Biochemist: The target is a nuclear pore complex subunit from Cytophagales.

Target sequence: MYTAKGTESSPEIHLDFQKGLFRISGKSIPENPWEVYQPILDHLAEYQKAPISDTILEIELEFFNTSSSKMLLDIINELEKIHAANKSNVLIKWMYNDEDMMEVGEDFKYLLSVPFELINVS

Starting nanobody, numbered sequentially along the chain: QVQLQESGGGLVQAGGSLRLSCAASGTKYPAPRMGWYRQAPGKEREFVATIRVVGKAFYADSVKGRFTISRDNAKNTVYLQMNSLKPEDTAVYYCAVSPLFERGPSDEYQYWGQGTQVTVSS

In silico complex, binder last:
Amino acid sequence: MYTAKGTESSPEIHLDFQKGLFRISGKSIPENPWEVYQPILDHLAEYQKAPISDTILEIELEFFNTSSSKMLLDIINELEKIHAANKSNVLIKWMYNDEDMMEVGEDFKYLLSVPFELINVS
Amino acid sequence: QVQLQESGGGLVQAGGSLRLSCAASGTKYPAPRMGWYRQAPGKEREFVATIRVVGKAFYADSVKGRFTISRDNAKNTVYLQMNSLKPEDTAVYYCAVSPLFERGPSDEYQYWGQGTQVTVSS
């Protein structure tokens, strides 16, 4: 289990490797996005060696900047590799509560091959 | 680094047509948003049209029904078909590209082309 507490500028992070349940939520405008997101990538490098049969990443962000977007795409790409290798059934859940965030999710889904679901949580 | 290559400007008589092109390179994914802005002599730069990677387009009121924005995601290229041109459309037209997603308080970087002159004679 890896966890990080959310702040006004960085998301709350929960990685439950035994259940294959990963969650990134809150706000993401960090001054140093590598400090926030690199630990997730490091854990995924170990997880991909022996992933659980079903892996879910939940993303529920109120807002995020371009540097966070780059890191999110890197994380999703690593999960896409696990999915494409048939090591785990991967699903990305994009959780939104307004039209602007729904449209961002549509654009992400369009660009990605991994199963990607848009979920209204408003 | 994002690079933009614009083409298609020129001189045309009122009622005529032109097609502008802008190819973006140096991105891992097709740009989430691509668009066109214009600046006439002595005026501020104004929005003309934008298109999302999923194909949804938005237009300034002054060009609706006359201009069509489109994109080729495989070539990461945006087009502006300008029909029924008027002398008021005379301006330098700028391609604008946002290479990453974002939402909310923003460190947004938008890349601009060098501009292409469109001159509509009466």

Every structure and binding effect discussed here is computed, not measured. What does R103Q in the binder's CDR3 do?

Structural biologist: It is predicted to be neutral, so the starting design remains the running best. Arginine pairs with target D98, hydrogen-bonds to the E62 and F64 backbones and lies against F63, F64 and M101. Glutamine only grazes target V104. The contacts don't explain why those losses cost so little.

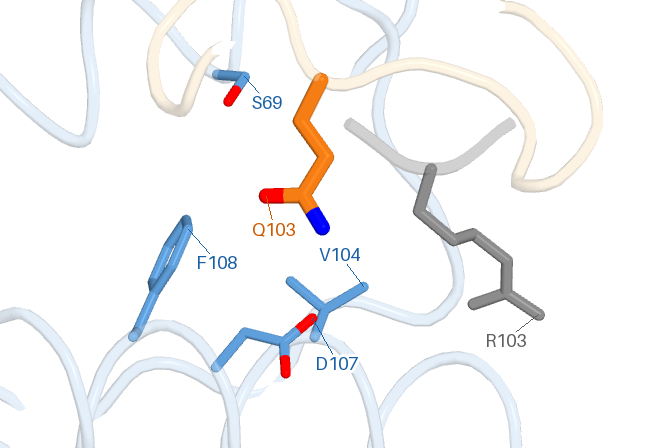
R103Q near target S69, V104, D107 and F108 (blue), with the old binder laid onto the new pose, the old side chain gray and the new one orange. Each close-up shows one of several predicted models, with close polar atoms joined by dashes; the text counts only contacts that most of the models share.

Biochemist: And Y29R, in CDR1?

Structural biologist: Predicted affinity is about the same, and tyrosine stays. Arginine gives up the ring's packing against target L73 and L111 but keeps the hydrogen bond to N77, which may be enough here.

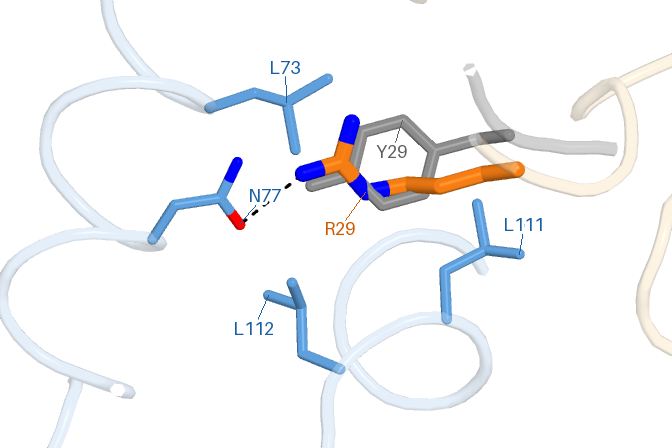
Y29R beside target L73, N77, L111 and L112.

Biochemist: What about F101V/E108D in CDR3?

Structural biologist: This mutant is superior by the score and becomes the running best. Valine keeps the backbone hydrogen bond to target S69 and the packing against V104, D107 and F108, losing L111. Binder residue 108 makes no lasting contact in either form. A smaller side chain may fit this largely hydrophobic helical surface more easily, but neither replacement can be credited alone.

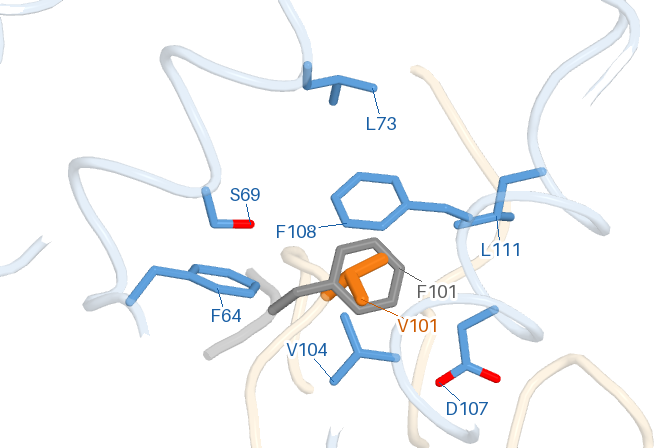
F101V among target S69, V104, D107, F108 and L111.

Biochemist: How does P30A/V53T, in CDR1 and CDR2, fare?

Structural biologist: It is predicted to be strongly deleterious and is dropped. Binder P30 and V53 both rest on target L111, with V53 also against D107 and Y110. The mutant cannot be placed reliably, so I can only infer that a looser loop or a hydroxyl disturbs this nonpolar contact.

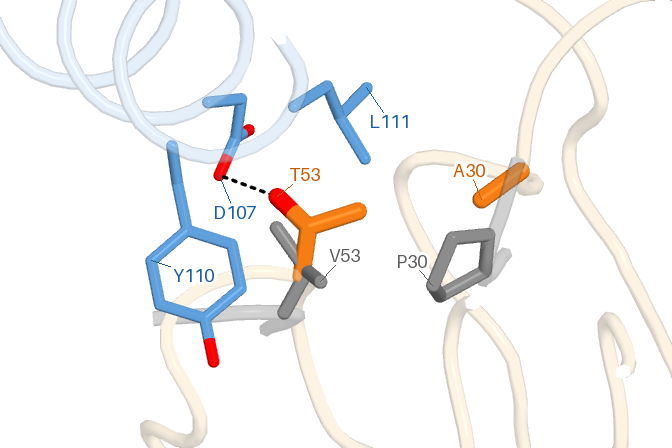
P30A/V53T with target D107, Y110 and L111.

Biochemist: And V54T, one position along CDR2?

Structural biologist: The modelled interaction gets weaker, so valine stays. Valine leans on target Y110, while threonine meets both Y110 and E106. Their shapes are similar, so the cost may lie in partly burying a hydroxyl that gains no hydrogen bond to the target.

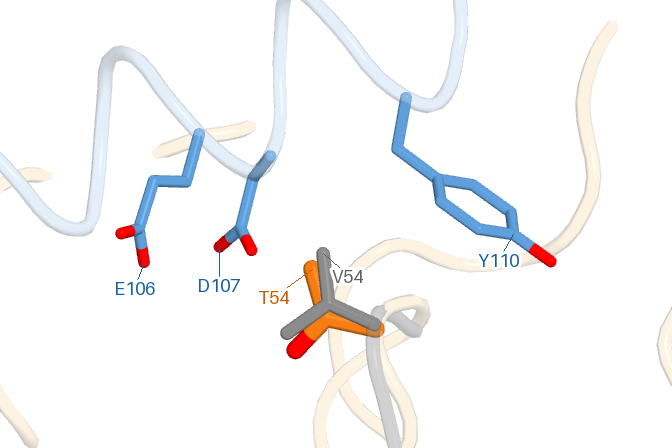
V54T near target E106, D107 and Y110.

Biochemist: What happens with Y29R/V54T/R103E, across all three loops?

Structural biologist: Together they are predicted to be harmless, and the running best stands. Binder R29 keeps target N77 and adds a salt bridge to E80, while binder T54 trades target Y110 for E106 and D107. The binder's new glutamate loses the bridge to target D98 but hydrogen-bonds to the F64 backbone and lies along F63, M101 and V104. The other replacements may offset the threonine.

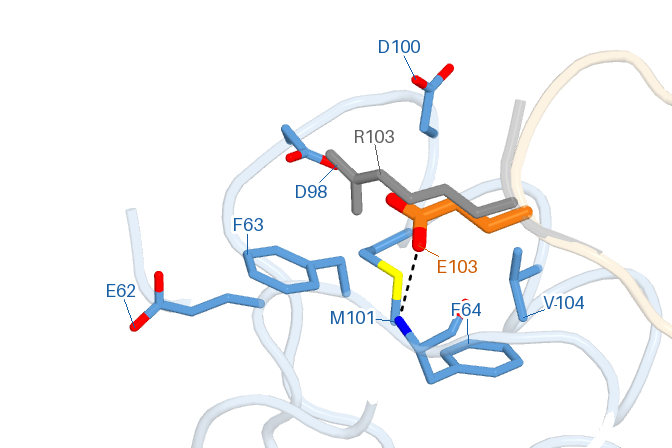
R103E with target F63, F64, D98, M101 and V104.

Biochemist: What does R103Q do now that F101V/E108D is in place?

Structural biologist: Predicted affinity is higher, making this the running best. The salt bridge to target D98 goes, but glutamine hydrogen-bonds to the backbones of both E62 and F64, where arginine in this background reaches only E62. It also nestles against target F63, F64, M101 and V104. An amide can both donate and accept hydrogen bonds, which suits an exposed loop backbone. Since this replacement is neutral in the starting design, the earlier CDR3 changes probably help position it.

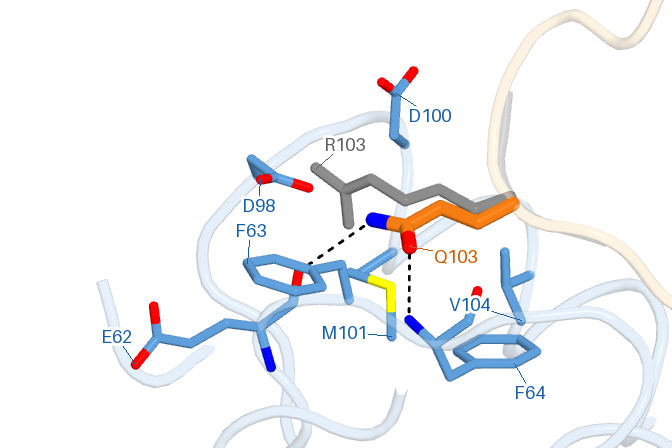
R103Q with target E62, F63, F64, D98, M101 and V104.

Biochemist: And Y29R on this running best?

Structural biologist: It is again predicted to be neutral and is not kept. Both side chains hydrogen-bond to target N77 and touch L111. Arginine gains the E80 salt bridge and a bond to the L111 backbone but loses L73 and L112, apparently an even trade of packing for polar contacts.

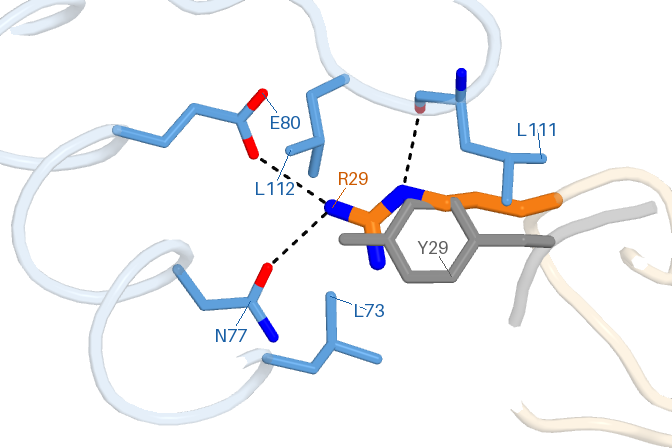
Y29R among target L73, N77, E80, L111 and L112.

Biochemist: How about V53Y/V54K in CDR2?

Structural biologist: That mutant is far inferior by the score, so both valines stay. Between them they cover target E106, D107, Y110 and L111. No trustworthy pose emerges for the mutant; perhaps the longer side chains cannot fit so close to the helix.

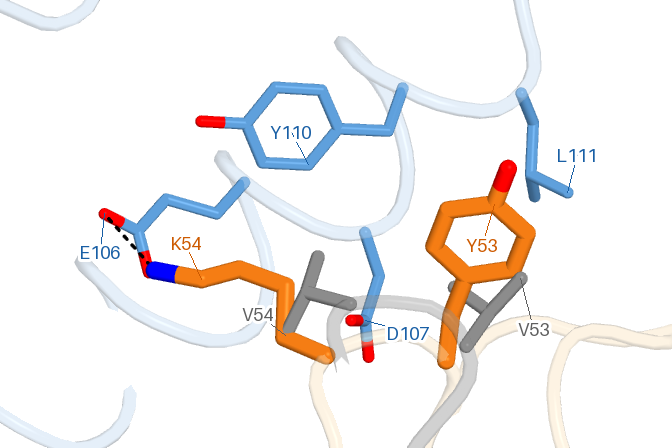
V53Y/V54K with target E106, D107, Y110 and L111.

Biochemist: What comes of R52H/V101W, in CDR2 and CDR3?

Structural biologist: Predicted affinity is much lower, and the pair is discarded. Binder R52 forms salt bridges with target E103, E106 and D107, which a shorter, mostly uncharged histidine is unlikely to reproduce. Tryptophan may also crowd the valine's site by target V104 and F108. Without a dependable pose, both explanations are conjecture.

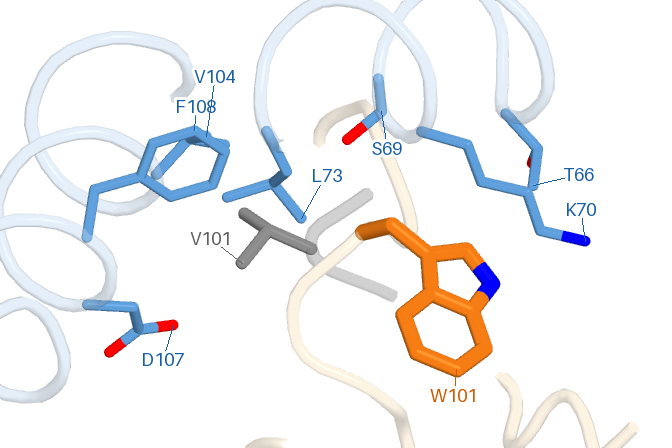
V101W near target S69, V104, D107 and F108.

Biochemist: And K56R/F58Y/E102L, in the same two loops?

Structural biologist: The combination is predicted to be beneficial and becomes the running best. Binder Y58 hydrogen-bonds to target E103, where phenylalanine has no stable contact. Binder L102 settles against target T66, which glutamate only brushes, and binder D108 gains a hydrogen bond to that threonine. Binder R56 loses lysine's salt bridges to target E99 and E103, so the gain plausibly comes from the other replacements, though none is isolated.

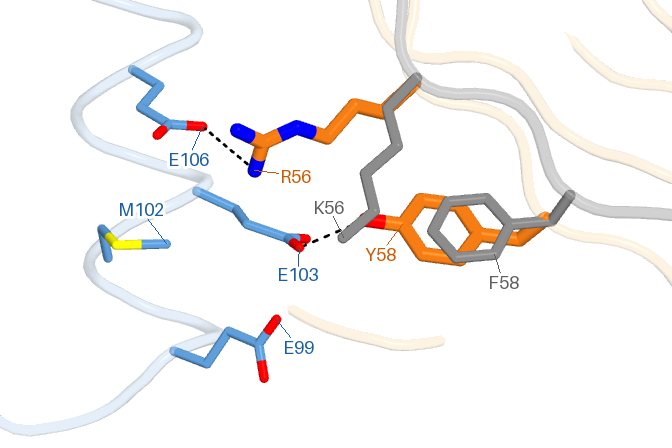
K56R/F58Y beside target E99, M102, E103 and E106.

Biochemist: What about Y29E/P32R/V101I, in CDR1 and CDR3?

Structural biologist: The modelled interaction gets far weaker, and none is kept. The binder shifts, and its E29 loses tyrosine's hold on target L73, N77 and L111. Binder R32 exchanges proline's contact with target L111 for a salt bridge to D107, while binder I101 merely skims target L73. New charge pairs apparently cannot make up for the displaced contacts.

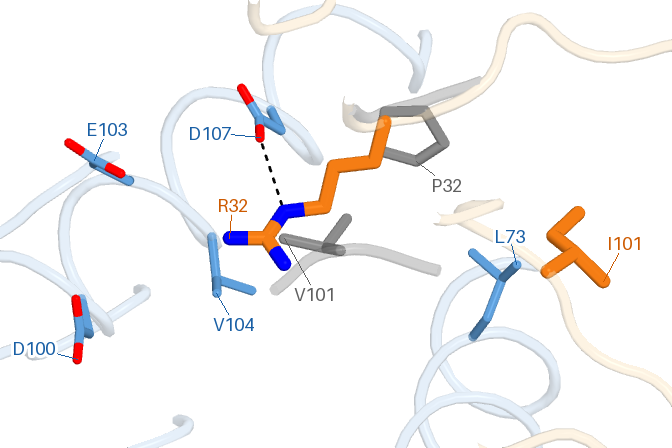
P32R/V101I near target L73, E103, V104 and D107, with the old binder laid onto the new pose.

Biochemist: How does R56H/Q103L, in CDR2 and CDR3, compare?

Structural biologist: It is about level by the score, leaving the running best unchanged. Either residue at binder position 56 hardly reaches target E103. Leucine loses glutamine's hydrogen bonds but still lies against target F63, F64, M101 and V104 and adds D100, suggesting that hydrophobic packing can substitute here.

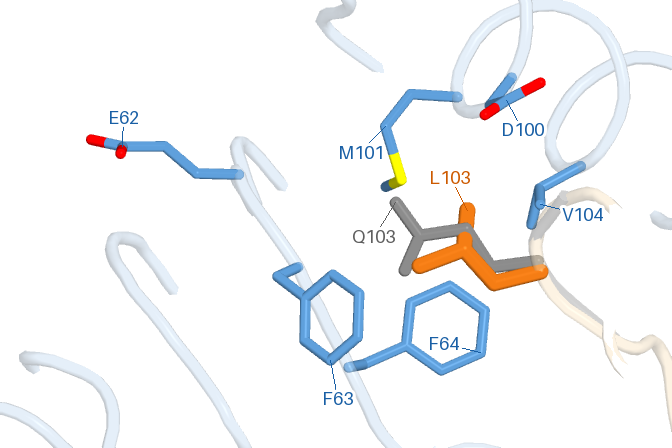
Q103L among target E62, F63, F64, D100, M101 and V104.

Biochemist: And L100I/V101I in CDR3?

Structural biologist: This pair is predicted to be harmful and is set aside. Binder residue 100 moves from target K70 to T66, while binder I101 keeps valine's contacts and adds target L111. Elsewhere, binder R52 and Q103 lose packing against target D107 and F64, respectively. The altered shapes may unsettle neighboring contacts.

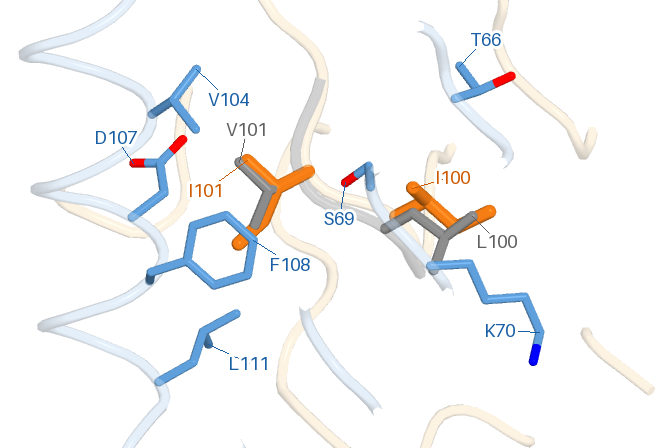
L100I/V101I with target T66, K70, V104, F108 and L111.

Biochemist: What does G104K do in that loop?

Structural biologist: Predicted affinity is lower, so glycine stays. Like glycine, lysine only grazes target D100, forming no salt bridge, and binder L102 and D108 both lose target T66. Glycine may permit a loop shape that supports those contacts.

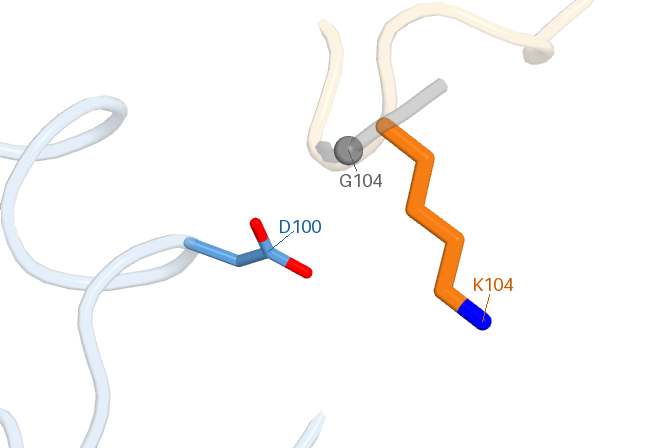
G104K beside target D100.

Biochemist: How about P30I/R52N/V53L, in CDR1 and CDR2?

Structural biologist: It is predicted to be very harmful and is not carried forward. Binder residue 30 stays peripheral, and L53 retains valine's partners, but binder P32 loses target L111. Asparagine touches target D107 without arginine's salt bridges to E103, E106 and D107. Losing that charge is the likeliest cause, although the replacements come together.

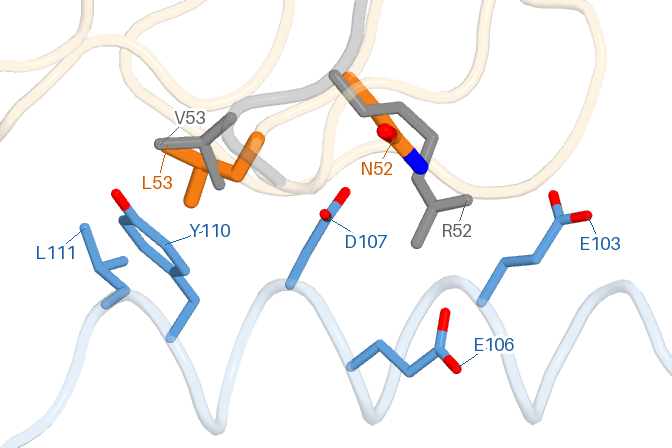
R52N/V53L with target E103, E106, D107, Y110 and L111.

Biochemist: And Q110V, near the base of CDR3?

Structural biologist: The mutant is inferior by the score, so glutamine stays. Glutamine lightly touches target T66, whereas valine makes no persistent contact, and binder D108 loses its hydrogen bond to that threonine. Glutamine may help hold the aspartate in place.

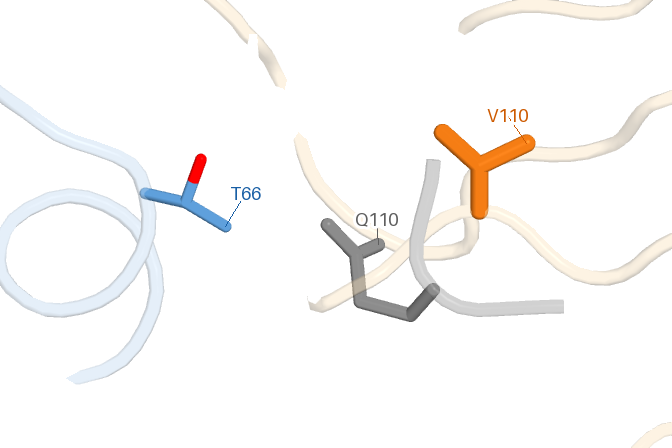
Q110V near target T66.

Biochemist: Which design is best overall?

Structural biologist: The one carrying K56R/F58Y/F101V/E102L/R103Q/E108D. Its predicted affinity is much higher than the starting design's, and its interface is modelled with confidence.

Final sequence: QVQLQESGGGLVQAGGSLRLSCAASGTKYPAPRMGWYRQAPGKEREFVATIRVVGRAYYADSVKGRFTISRDNAKNTVYLQMNSLKPEDTAVYYCAVSPLVLQGPSDDYQYWGQGTQVTVSS

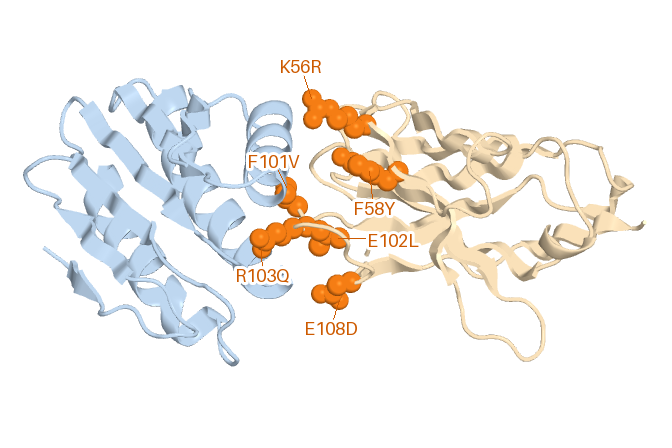
The final complex, with the target pale blue, the binder pale orange and side chains that differ from the start as orange spheres.

Biochemist: So what does this target want from a binder?

Structural biologist: The predictions favor arginine at binder position 52, facing the target's acidic E103, E106 and D107, with binder Y58 supplying a further hydrogen bond. They favor compact nonpolar residues, binder P32, V53 and V54, over target Y110 and L111. Binder position 29 can be tyrosine or arginine, both reaching target N77.

In CDR3, they favor valine at 101 against target V104 and F108, and glutamine or perhaps leucine at 103 by target F63 and F64. Binder L100 covers target K70, while binder L102 and D108 hold target T66, apparently supported by binder G104 and Q110.

They disfavor threonine at binder position 54, lysine at 104 and valine at 110. Judging only from combined replacements, they also argue against removing the charge at 52, crowding 53 and 54, or enlarging the valine at 101.